An antibody Fv against an anti-sigma B factor antagonist

The starting design is an antibody Fv set against the anti-sigma B factor antagonist of Umezawaea, or possibly one domain of it.

Target sequence: MTNVPPPTTAAEDVVVVVSGGDLDMDGASDLSIDLGLAISARPRAVIADLTAVRFLSAAGLSALERAHHHADAVHSRLAVVAAQRCVLLPLALTRLDAVLTMFRDLSAARTFVNDLLGAELGP

Starting design: VH: EVQLVESGGGLVQPGGSLRLSCAASGFTSSDYYMHWVRQAPGKGLEWVASINPEFGVTYYADSVKGRFTISADTSKNTAYLQMNSLRAEDTAVYYCARTEGFPTTRLGFSYWGQGTLVTVSS VL: DIQMTQSPSSLSASVGDRVTITCRASQSISYYLAWYQQKPGKAPKLLIYSASILQSGVPSRFSGSRSGTDFTLTISSLQPEDFATYYCQQNNTPPFTFGQGTKVEIK

In silico complex, binder last:
Amino acid sequence: MTNVPPPTTAAEDVVVVVSGGDLDMDGASDLSIDLGLAISARPRAVIADLTAVRFLSAAGLSALERAHHHADAVHSRLAVVAAQRCVLLPLALTRLDAVLTMFRDLSAARTFVNDLLGAELGP
Amino acid sequence: EVQLVESGGGLVQPGGSLRLSCAASGFTSSDYYMHWVRQAPGKGLEWVASINPEFGVTYYADSVKGRFTISADTSKNTAYLQMNSLRAEDTAVYYCARTEGFPTTRLGFSYWGQGTLVTVSS
Amino acid sequence: DIQMTQSPSSLSASVGDRVTITCRASQSISYYLAWYQQKPGKAPKLLIYSASILQSGVPSRFSGSRSGTDFTLTISSLQPEDFATYYCQQNNTPPFTFGQGTKVEIK
Repeated sequence: MTNVPPPTTAAEDVVVVVSGGDLDMDGASDLSIDLGLAISARPRAVIADLTAVRFLSAAGLSALERAHHHADAVHSRLAVVAAQRCVLLPLALTRLDAVLTMFRDLSAARTFVNDLLGAELGP
Repeated sequence: EVQLVESGGGLVQPGGSLRLSCAASGFTSSDYYMHWVRQAPGKGLEWVASINPEFGVTYYADSVKGRFTISADTSKNTAYLQMNSLRAEDTAVYYCARTEGFPTTRLGFSYWGQGTLVTVSS
Repeated sequence: DIQMTQSPSSLSASVGDRVTITCRASQSISYYLAWYQQKPGKAPKLLIYSASILQSGVPSRFSGSRSGTDFTLTISSLQPEDFATYYCQQNNTPPFTFGQGTKVEIK
């Protein structure tokens, strides 16, 4: 599994969780665990980098939806990065794309998160 | 230059139909959400409908469900609003709008057209 | 449906004043709130998205903040060109409802 290690402190501002391959039942379970650990540390933001995902099952969709609600509950910001049709199509068909904050590449997601965190702290 | 241009507004009798168009130009991608927002004379803004043009996923306000249909033609970078069974309460300026963040509606409507007036009157 | 309640419905202020407009959501919308400015006869213009992020090209005298379900738009030093009606919009869950608007008049 090519996951980002869980954060070790509450001081981390942004955590990137990288996932790839097939998000079938096993892959979705791994993603859910990694996102759960990252969000539970209450970072300012979590970025789910799905750019290496080749397949997104119903279980993978559920893992993302649960992560969205979890992040909202702990006041952490979740951004999802994907550009490939095998991820974007299932999200659109289930309307989860209207729930998640999505970007086509990691650079755009990082810029958004940094701007959001800067604006919240004010001048 | 990025532009959204609405067309197709006009005067129509109650129970009639009208089709609005929103032509988009200057965008680097045609797969961002397109929206229709209306504003009755002297009133506030009301969201009407949204579409993801790439996948055809749609959303509607309760006030227009079953009467209005949003659609898109990505080859023309154009969204449409087919309005059937029109009522006096549908009288408004209709704006089209687009989000910047793909594919989400959560980042606000970054681009707006000039609006087209629809008047439903006997 | 999530209802967005703006206050005040209108206000008058002088050039240079600090102006505050409030928008309350009927339930949690997280940070997914946008502010728009609309001048008479014109389309709305996005000022702020995600509660606090300033849209590109918008003057820095505009700022947004969140406390729970209460959201605030602040104009730190009102300018003559800021005469307009201001709307909030929740972007969390369809239907993407707008507040009723706040008209700002400059004395």

Binder residues are marked HC (heavy chain) or LC (light chain) and numbered sequentially along each chain; unmarked residues are the target's. Every structure and binding effect here comes from computation, not measurement.

CDR-H2 lies against a helical patch around Leu88 and Ala92, while CDR-H3 follows the stretch from Val99 to Arg104. The light chain reaches Asp72, Arg77 and the helix bearing Phe112. Each candidate is compared with the baseline, the best design so far.

How is the bound state affected by methionine in place of HC Phe55, which nestles against Arg85, Leu88, Leu89 and Ala92, together with leucine in place of LC Tyr49, which grazes Phe112? It is predicted to be destabilised. No reliable pose emerges, and either lost ring could be responsible. The starting design remains the baseline.

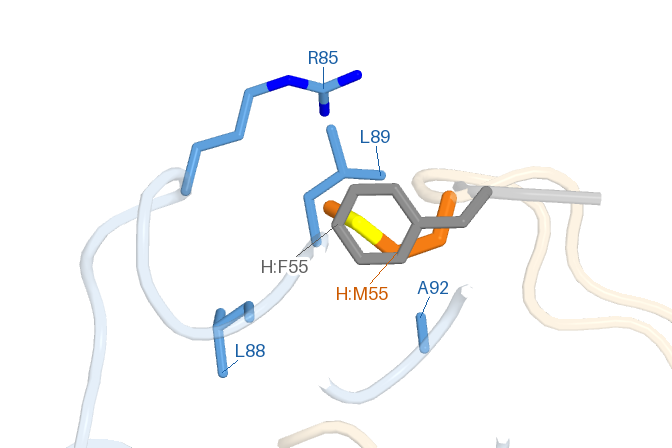
Methionine in place of HC Phe55 near Arg85, Leu88, Leu89 and Ala92, with the old side chain gray, the new one orange and target residues blue. Throughout, dashed lines are the polar contacts of just the one model drawn; the discussion ignores those that don't recur across predictions.

Is binding preserved, improved or reduced with valine alone in place of HC Phe55, on that same patch? Greatly reduced, the prediction says, and the binder cannot be placed with confidence. Valine is hydrophobic but short, and probably cannot cover the leucines as a broad ring does.

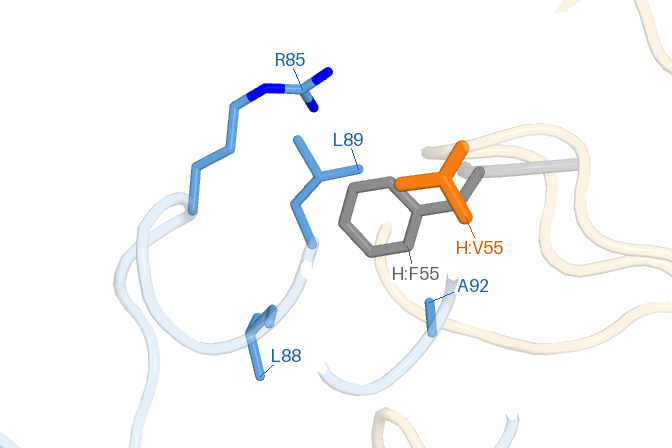
Valine in place of HC Phe55, with Arg85, Leu88, Leu89 and Ala92.

Is arginine in place of HC Phe55, beside Arg85 and the leucines, an upgrade or a downgrade? A large predicted downgrade, again without a trustworthy pose. Arginine has reach, but it would bring positive charge to a greasy surface already bordered by Arg85.

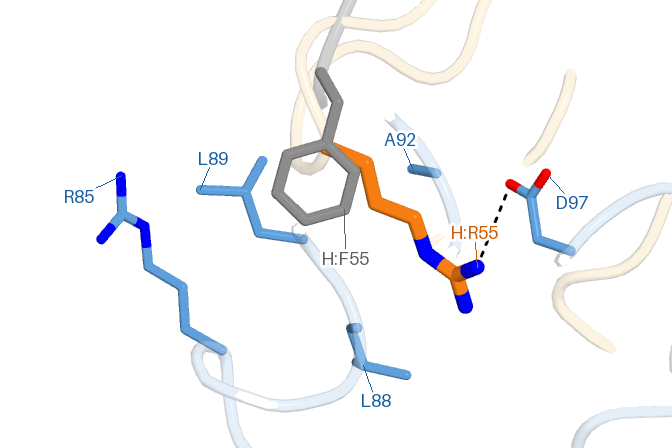
Arginine in place of HC Phe55, with Arg85, Leu88, Leu89, Ala92 and Asp97.

What happens to the bound state with tryptophan in place of both HC Tyr59, which rests on Arg95 and Ala98, and LC Ile53, which meets Phe112, Asp115 and Leu116? It is strongly destabilised in the model, and the pose is uncertain. The bulky rings may crowd sites that are already filled, though neither is tested alone.

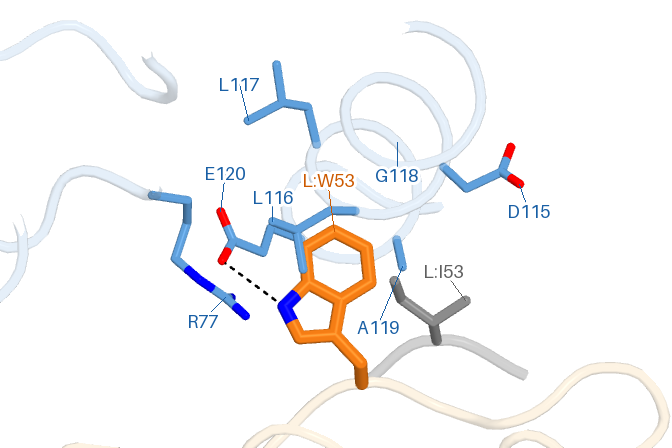
Tryptophan in place of LC Ile53, with nearby residues including Arg77, Asp115, Leu116 and Ala119.

How does binding fare with serine in place of HC Pro103, which touches Leu88 and Met102, and proline in place of LC Thr93, which has no lasting contact? It is predicted to improve, and both mutations enter the baseline. HC Ser103 only brushes Met102 and Phe103, while LC Pro93 settles on Val99 and LC Tyr32 gains His68. The HC Glu54 salt bridge to Arg85 and the HC Tyr59 contact with Ala98 disappear. A freer CDR-H3 or new nonpolar contact from CDR-L3 could explain the gain.

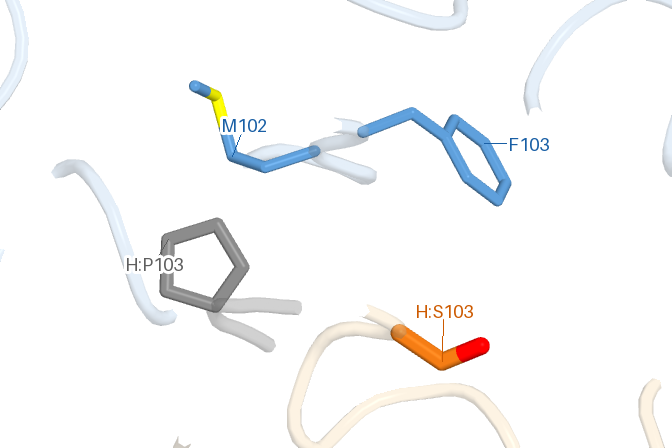
Serine in place of HC Pro103 near Met102 and Phe103, with the old binder laid onto the new pose.

Is it an upgrade or a downgrade to put valine in place of both HC Phe55, on the leucine patch, and LC Ser50, which skims Arg77 and Phe112? A steep downgrade is predicted, with no dependable pose. The HC mutation was very costly alone, so this says little about the LC one.

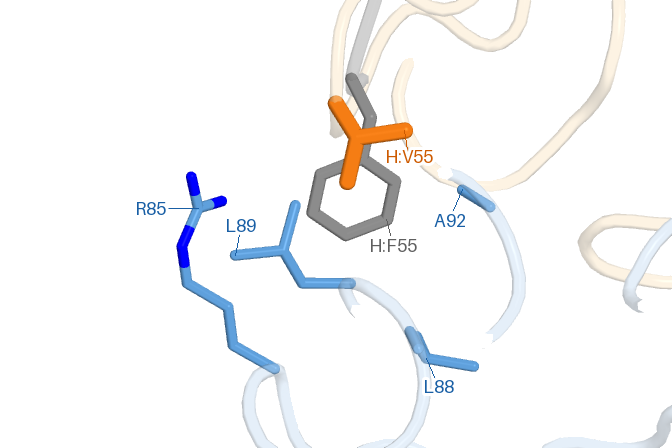
Valine in place of HC Phe55, shown beside Arg85, Leu88, Leu89 and Ala92.

How does the bound state respond to valine in place of HC Thr104, now against Met102, and asparagine in place of LC Tyr49, now just reaching Asp115? The model has it strongly destabilised. HC Val104 shifts to Ala98, and LC Asn49 makes no lasting contact. HC Ser103 gains a hydrogen bond to the Leu100 backbone, but those from HC Asn52 to Asp97 and LC Ser30 to Asp72 break. Losses on both chains suggest a shifted fit, which either mutation might cause.

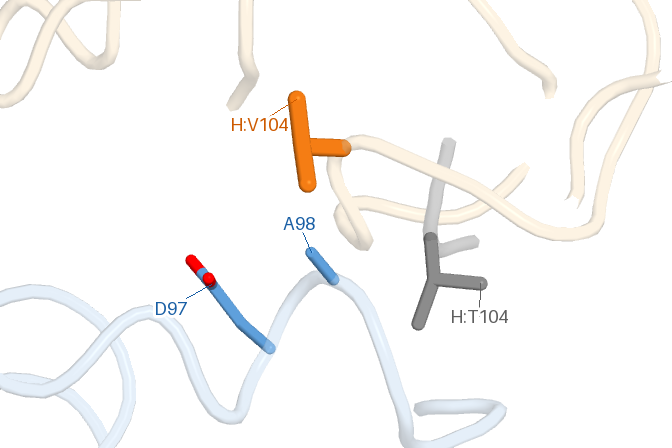
Valine in place of HC Thr104 near Asp97 and Ala98, with the old binder laid onto the new pose.

Is binding preserved, improved or reduced by proline in place of HC Arg106, which lies on Val99 and hydrogen-bonds to the backbone of Ala98 and Val99? Improved, by prediction, so the proline joins the baseline. It makes no steady contact itself, and HC Leu107 leaves Phe103, but LC Asn92 now bonds to the Val99 backbone and LC Ser28 to Asp72. Proline may stiffen the loop, or removing the long arginine may let the light chain settle closer.

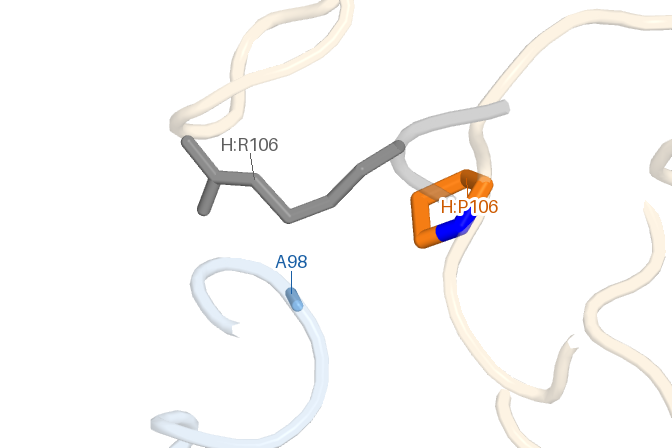
Proline in place of HC Arg106 near Ala98, with the old binder laid onto the new pose.

Is proline in place of HC Thr104, by now only lightly touching Asp97 and Met102, an upgrade or a downgrade? Neither; the model sees a sideways move, and the baseline stands. The proline rests on Ala98, perhaps offsetting the loss of the LC Ser28 and LC Arg66 links to Asp72 and the LC Ser50 contact with Phe112.

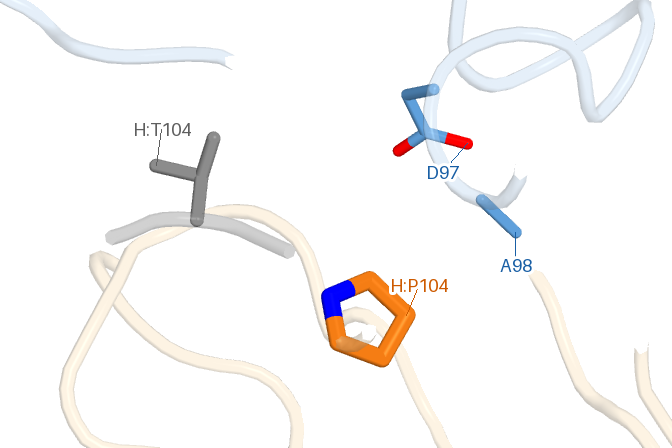
Proline in place of HC Thr104 near Asp97 and Ala98, with the old binder laid onto the new pose.

What is the impact on the bound state of glutamate in place of HC Phe102, which grazes Met102, Phe103 and Arg104, plus serine in place of HC Thr105, which grazes Asp97, Ala98 and Leu100? It is predicted to be stabilised, and both are carried forward. HC Glu102 leans on Thr111, and HC Ser105 hydrogen-bonds to the backbone of Leu100 and Met102. The smaller serine may fit closer to the main chain, and an acid may suit the vicinity of Arg104, but their shares cannot be separated.

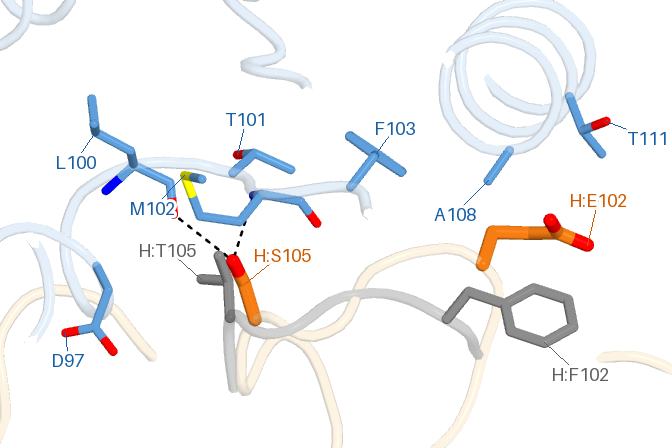
Glutamate in place of HC Phe102 and serine in place of HC Thr105, with residues including Leu100, Met102, Phe103 and Thr111.

What becomes of binding with arginine in place of HC Tyr33, which skims Asp97 and Ala98, and proline in place of HC Thr104, whose backbone now hydrogen-bonds with that of Met102? Predicted binding is reduced. HC Arg33 forms a salt bridge with Asp97, but HC Pro104 merely rests against Met102, and HC Glu102 loses Thr111. The new charge pair apparently cannot make up for a disturbed CDR-H3.

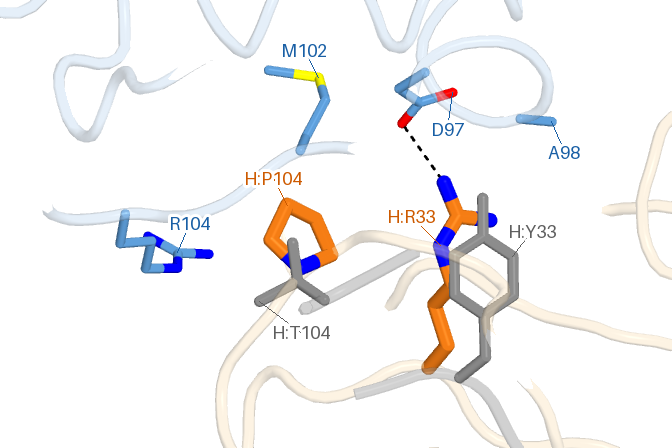
Arginine in place of HC Tyr33 and proline in place of HC Thr104, with Asp97, Ala98, Met102 and Arg104.

Is isoleucine in place of HC Val57, which sits against Ala92 and Arg95, an upgrade or a downgrade? Neither, as computed, and the valine stays. Isoleucine touches the same residues, while HC Asp31 draws against Arg104. The extra carbon seems to find room but little more to bury.

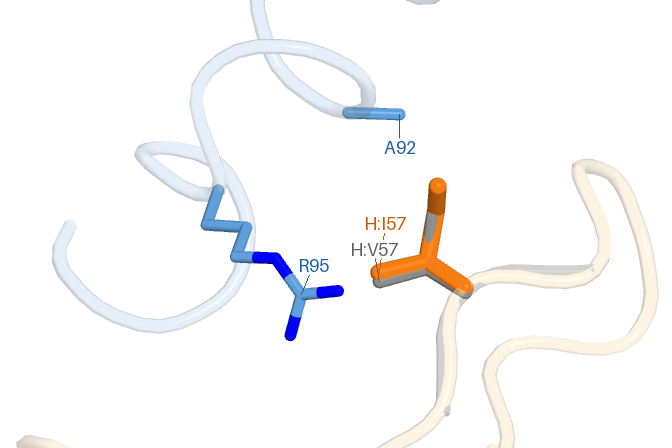
Isoleucine in place of HC Val57, with Ala92 and Arg95.

How does the bound state take arginine in place of HC Tyr33, at the edge of Asp97 and Ala98, paired with serine in place of HC Met34, which has no regular target contact? It is destabilised in the prediction. The Asp97 salt bridge appears again, HC Ser34 stays off the target, and HC Glu102 again loses Thr111. That repetition casts suspicion on the arginine, although removing a normally buried methionine could also unsettle the domain.

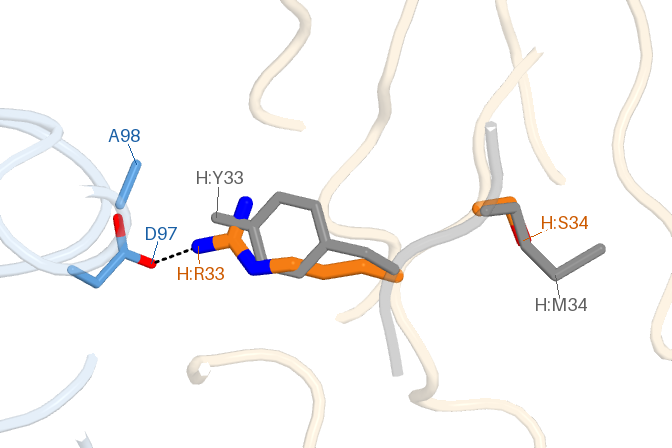
Arginine in place of HC Tyr33 and serine in place of HC Met34, with Asp97 and Ala98.

Is binding preserved, improved or reduced with leucine in place of HC Asp31, a salt-bridge partner of Arg104, and proline in place of HC Thr104, backbone-bonded to Met102? Preserved, in the model, so the baseline is unchanged. The leucine only grazes Arg104, and the proline moves to Ala98. HC Glu102 leaves Thr111 to pair with Arg104, HC Ser103 takes over the Leu100 backbone bond from HC Ser105, and HC Val57 reaches Leu93. These exchanges plausibly balance out.

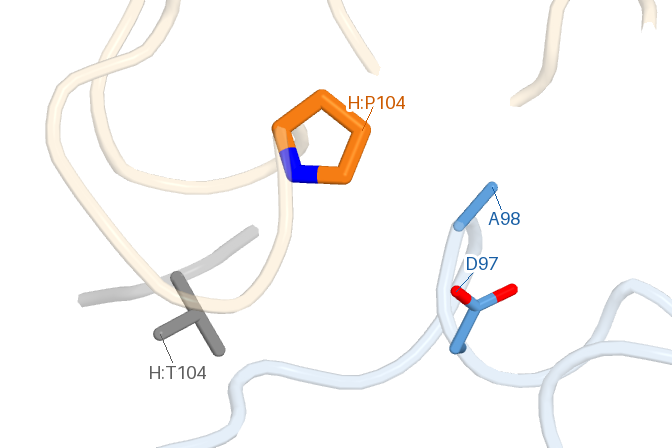
Proline in place of HC Thr104 near Asp97 and Ala98, the old binder being laid onto the new pose.

Is leucine alone in place of HC Asp31, the partner of Arg104, an upgrade or a downgrade? A predicted downgrade. Leucine makes only glancing contact with Arg104, and this time no new salt bridge replaces the lost one, which probably explains the difference from the previous candidate.

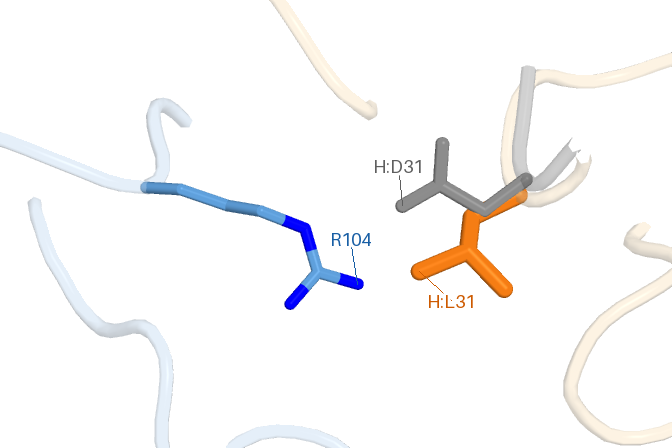
Leucine in place of HC Asp31, with Arg104.

What happens to the bound state with asparagine in place of HC Phe55, still on Arg85, Leu88, Leu89 and Ala92, and lysine in place of LC Tyr31, which lies along Arg77? It is predicted to be severely destabilised, and no convincing pose is found. A small polar amide is a poor match for leucines, and lysine would put like charges together, so both may contribute.

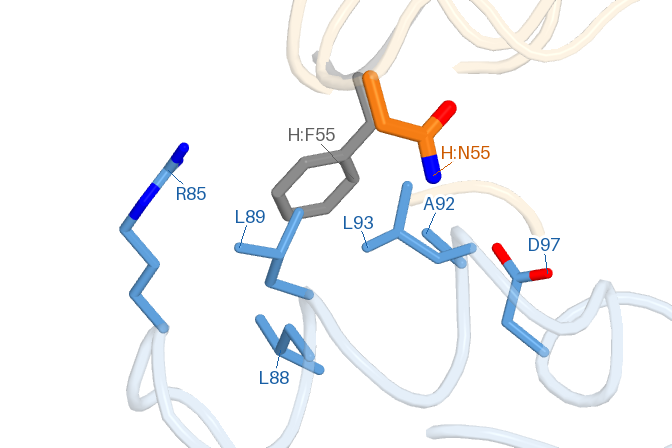
Asparagine in place of HC Phe55 near Arg85, Leu88, Leu89 and Ala92, with the variant laid onto the earlier design's pose.

Is binding preserved, improved or reduced by tyrosine in place of HC Ser105, which hydrogen-bonds to the backbone of Leu100 and Met102? Reduced, according to the model. The tyrosine lies against Asp97 and Ala98 and gives up those bonds, probably because its hydroxyl sits too far out to do the serine's job.

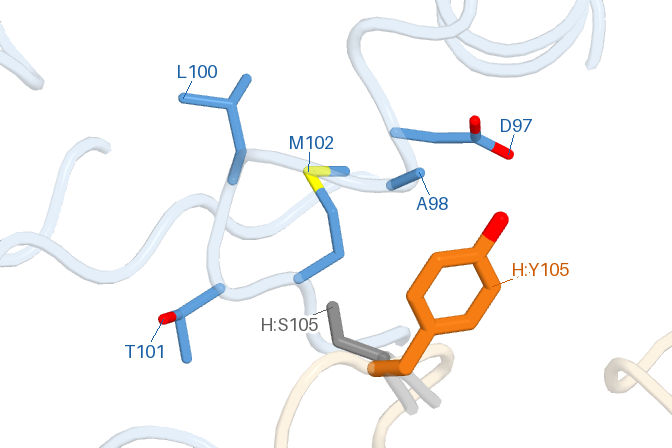
Tyrosine in place of HC Ser105, with Asp97, Ala98, Leu100, Thr101 and Met102.

The best design overall carries glutamate in place of HC Phe102, serine in place of both HC Pro103 and HC Thr105, and proline in place of both HC Arg106 and LC Thr93. It is predicted to bind far better than the start, with a confidently modelled interface.

Final design: VH: EVQLVESGGGLVQPGGSLRLSCAASGFTSSDYYMHWVRQAPGKGLEWVASINPEFGVTYYADSVKGRFTISADTSKNTAYLQMNSLRAEDTAVYYCARTEGESTSPLGFSYWGQGTLVTVSS VL: DIQMTQSPSSLSASVGDRVTITCRASQSISYYLAWYQQKPGKAPKLLIYSASILQSGVPSRFSGSRSGTDFTLTISSLQPEDFATYYCQQNNPPPFTFGQGTKVEIK

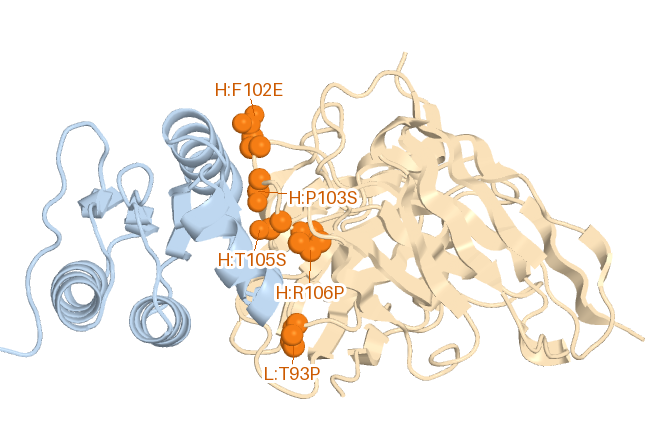
The whole final complex, with the target pale blue, the binder pale orange and side chains that differ from the start as orange spheres.

So what does this target want from a binder? The predictions favor a broad hydrophobic ring at HC Phe55, covering Leu88, Leu89 and Ala92, flanked by valine or isoleucine at HC position 57 and by HC Tyr59 against Arg95. In CDR-H3 they favor small polar residues at HC positions 103 to 105, bonding to the backbone of Leu100 and Met102, followed by proline. Arg104 suits acidic partners, here HC Asp31 and HC Glu54, while HC Asn52 hydrogen-bonds to Asp97.

On the light chain, the favored design offers LC Ser28, LC Ser30 and LC Arg66 to Asp72, LC Tyr31 to Arg77, LC Asn92 to the Val99 backbone, and the nonpolar LC Ile53 to Phe112 and Leu116, though these are not varied singly.

The predictions argue against replacing HC Phe55, putting a bulky ring at HC position 105, or leaving a lost Arg104 salt bridge unreplaced. Less certainly, since they appear only in pairs of mutations, they disfavor arginine at HC position 33, replacing LC Tyr49, and tryptophans at HC position 59 and LC position 53.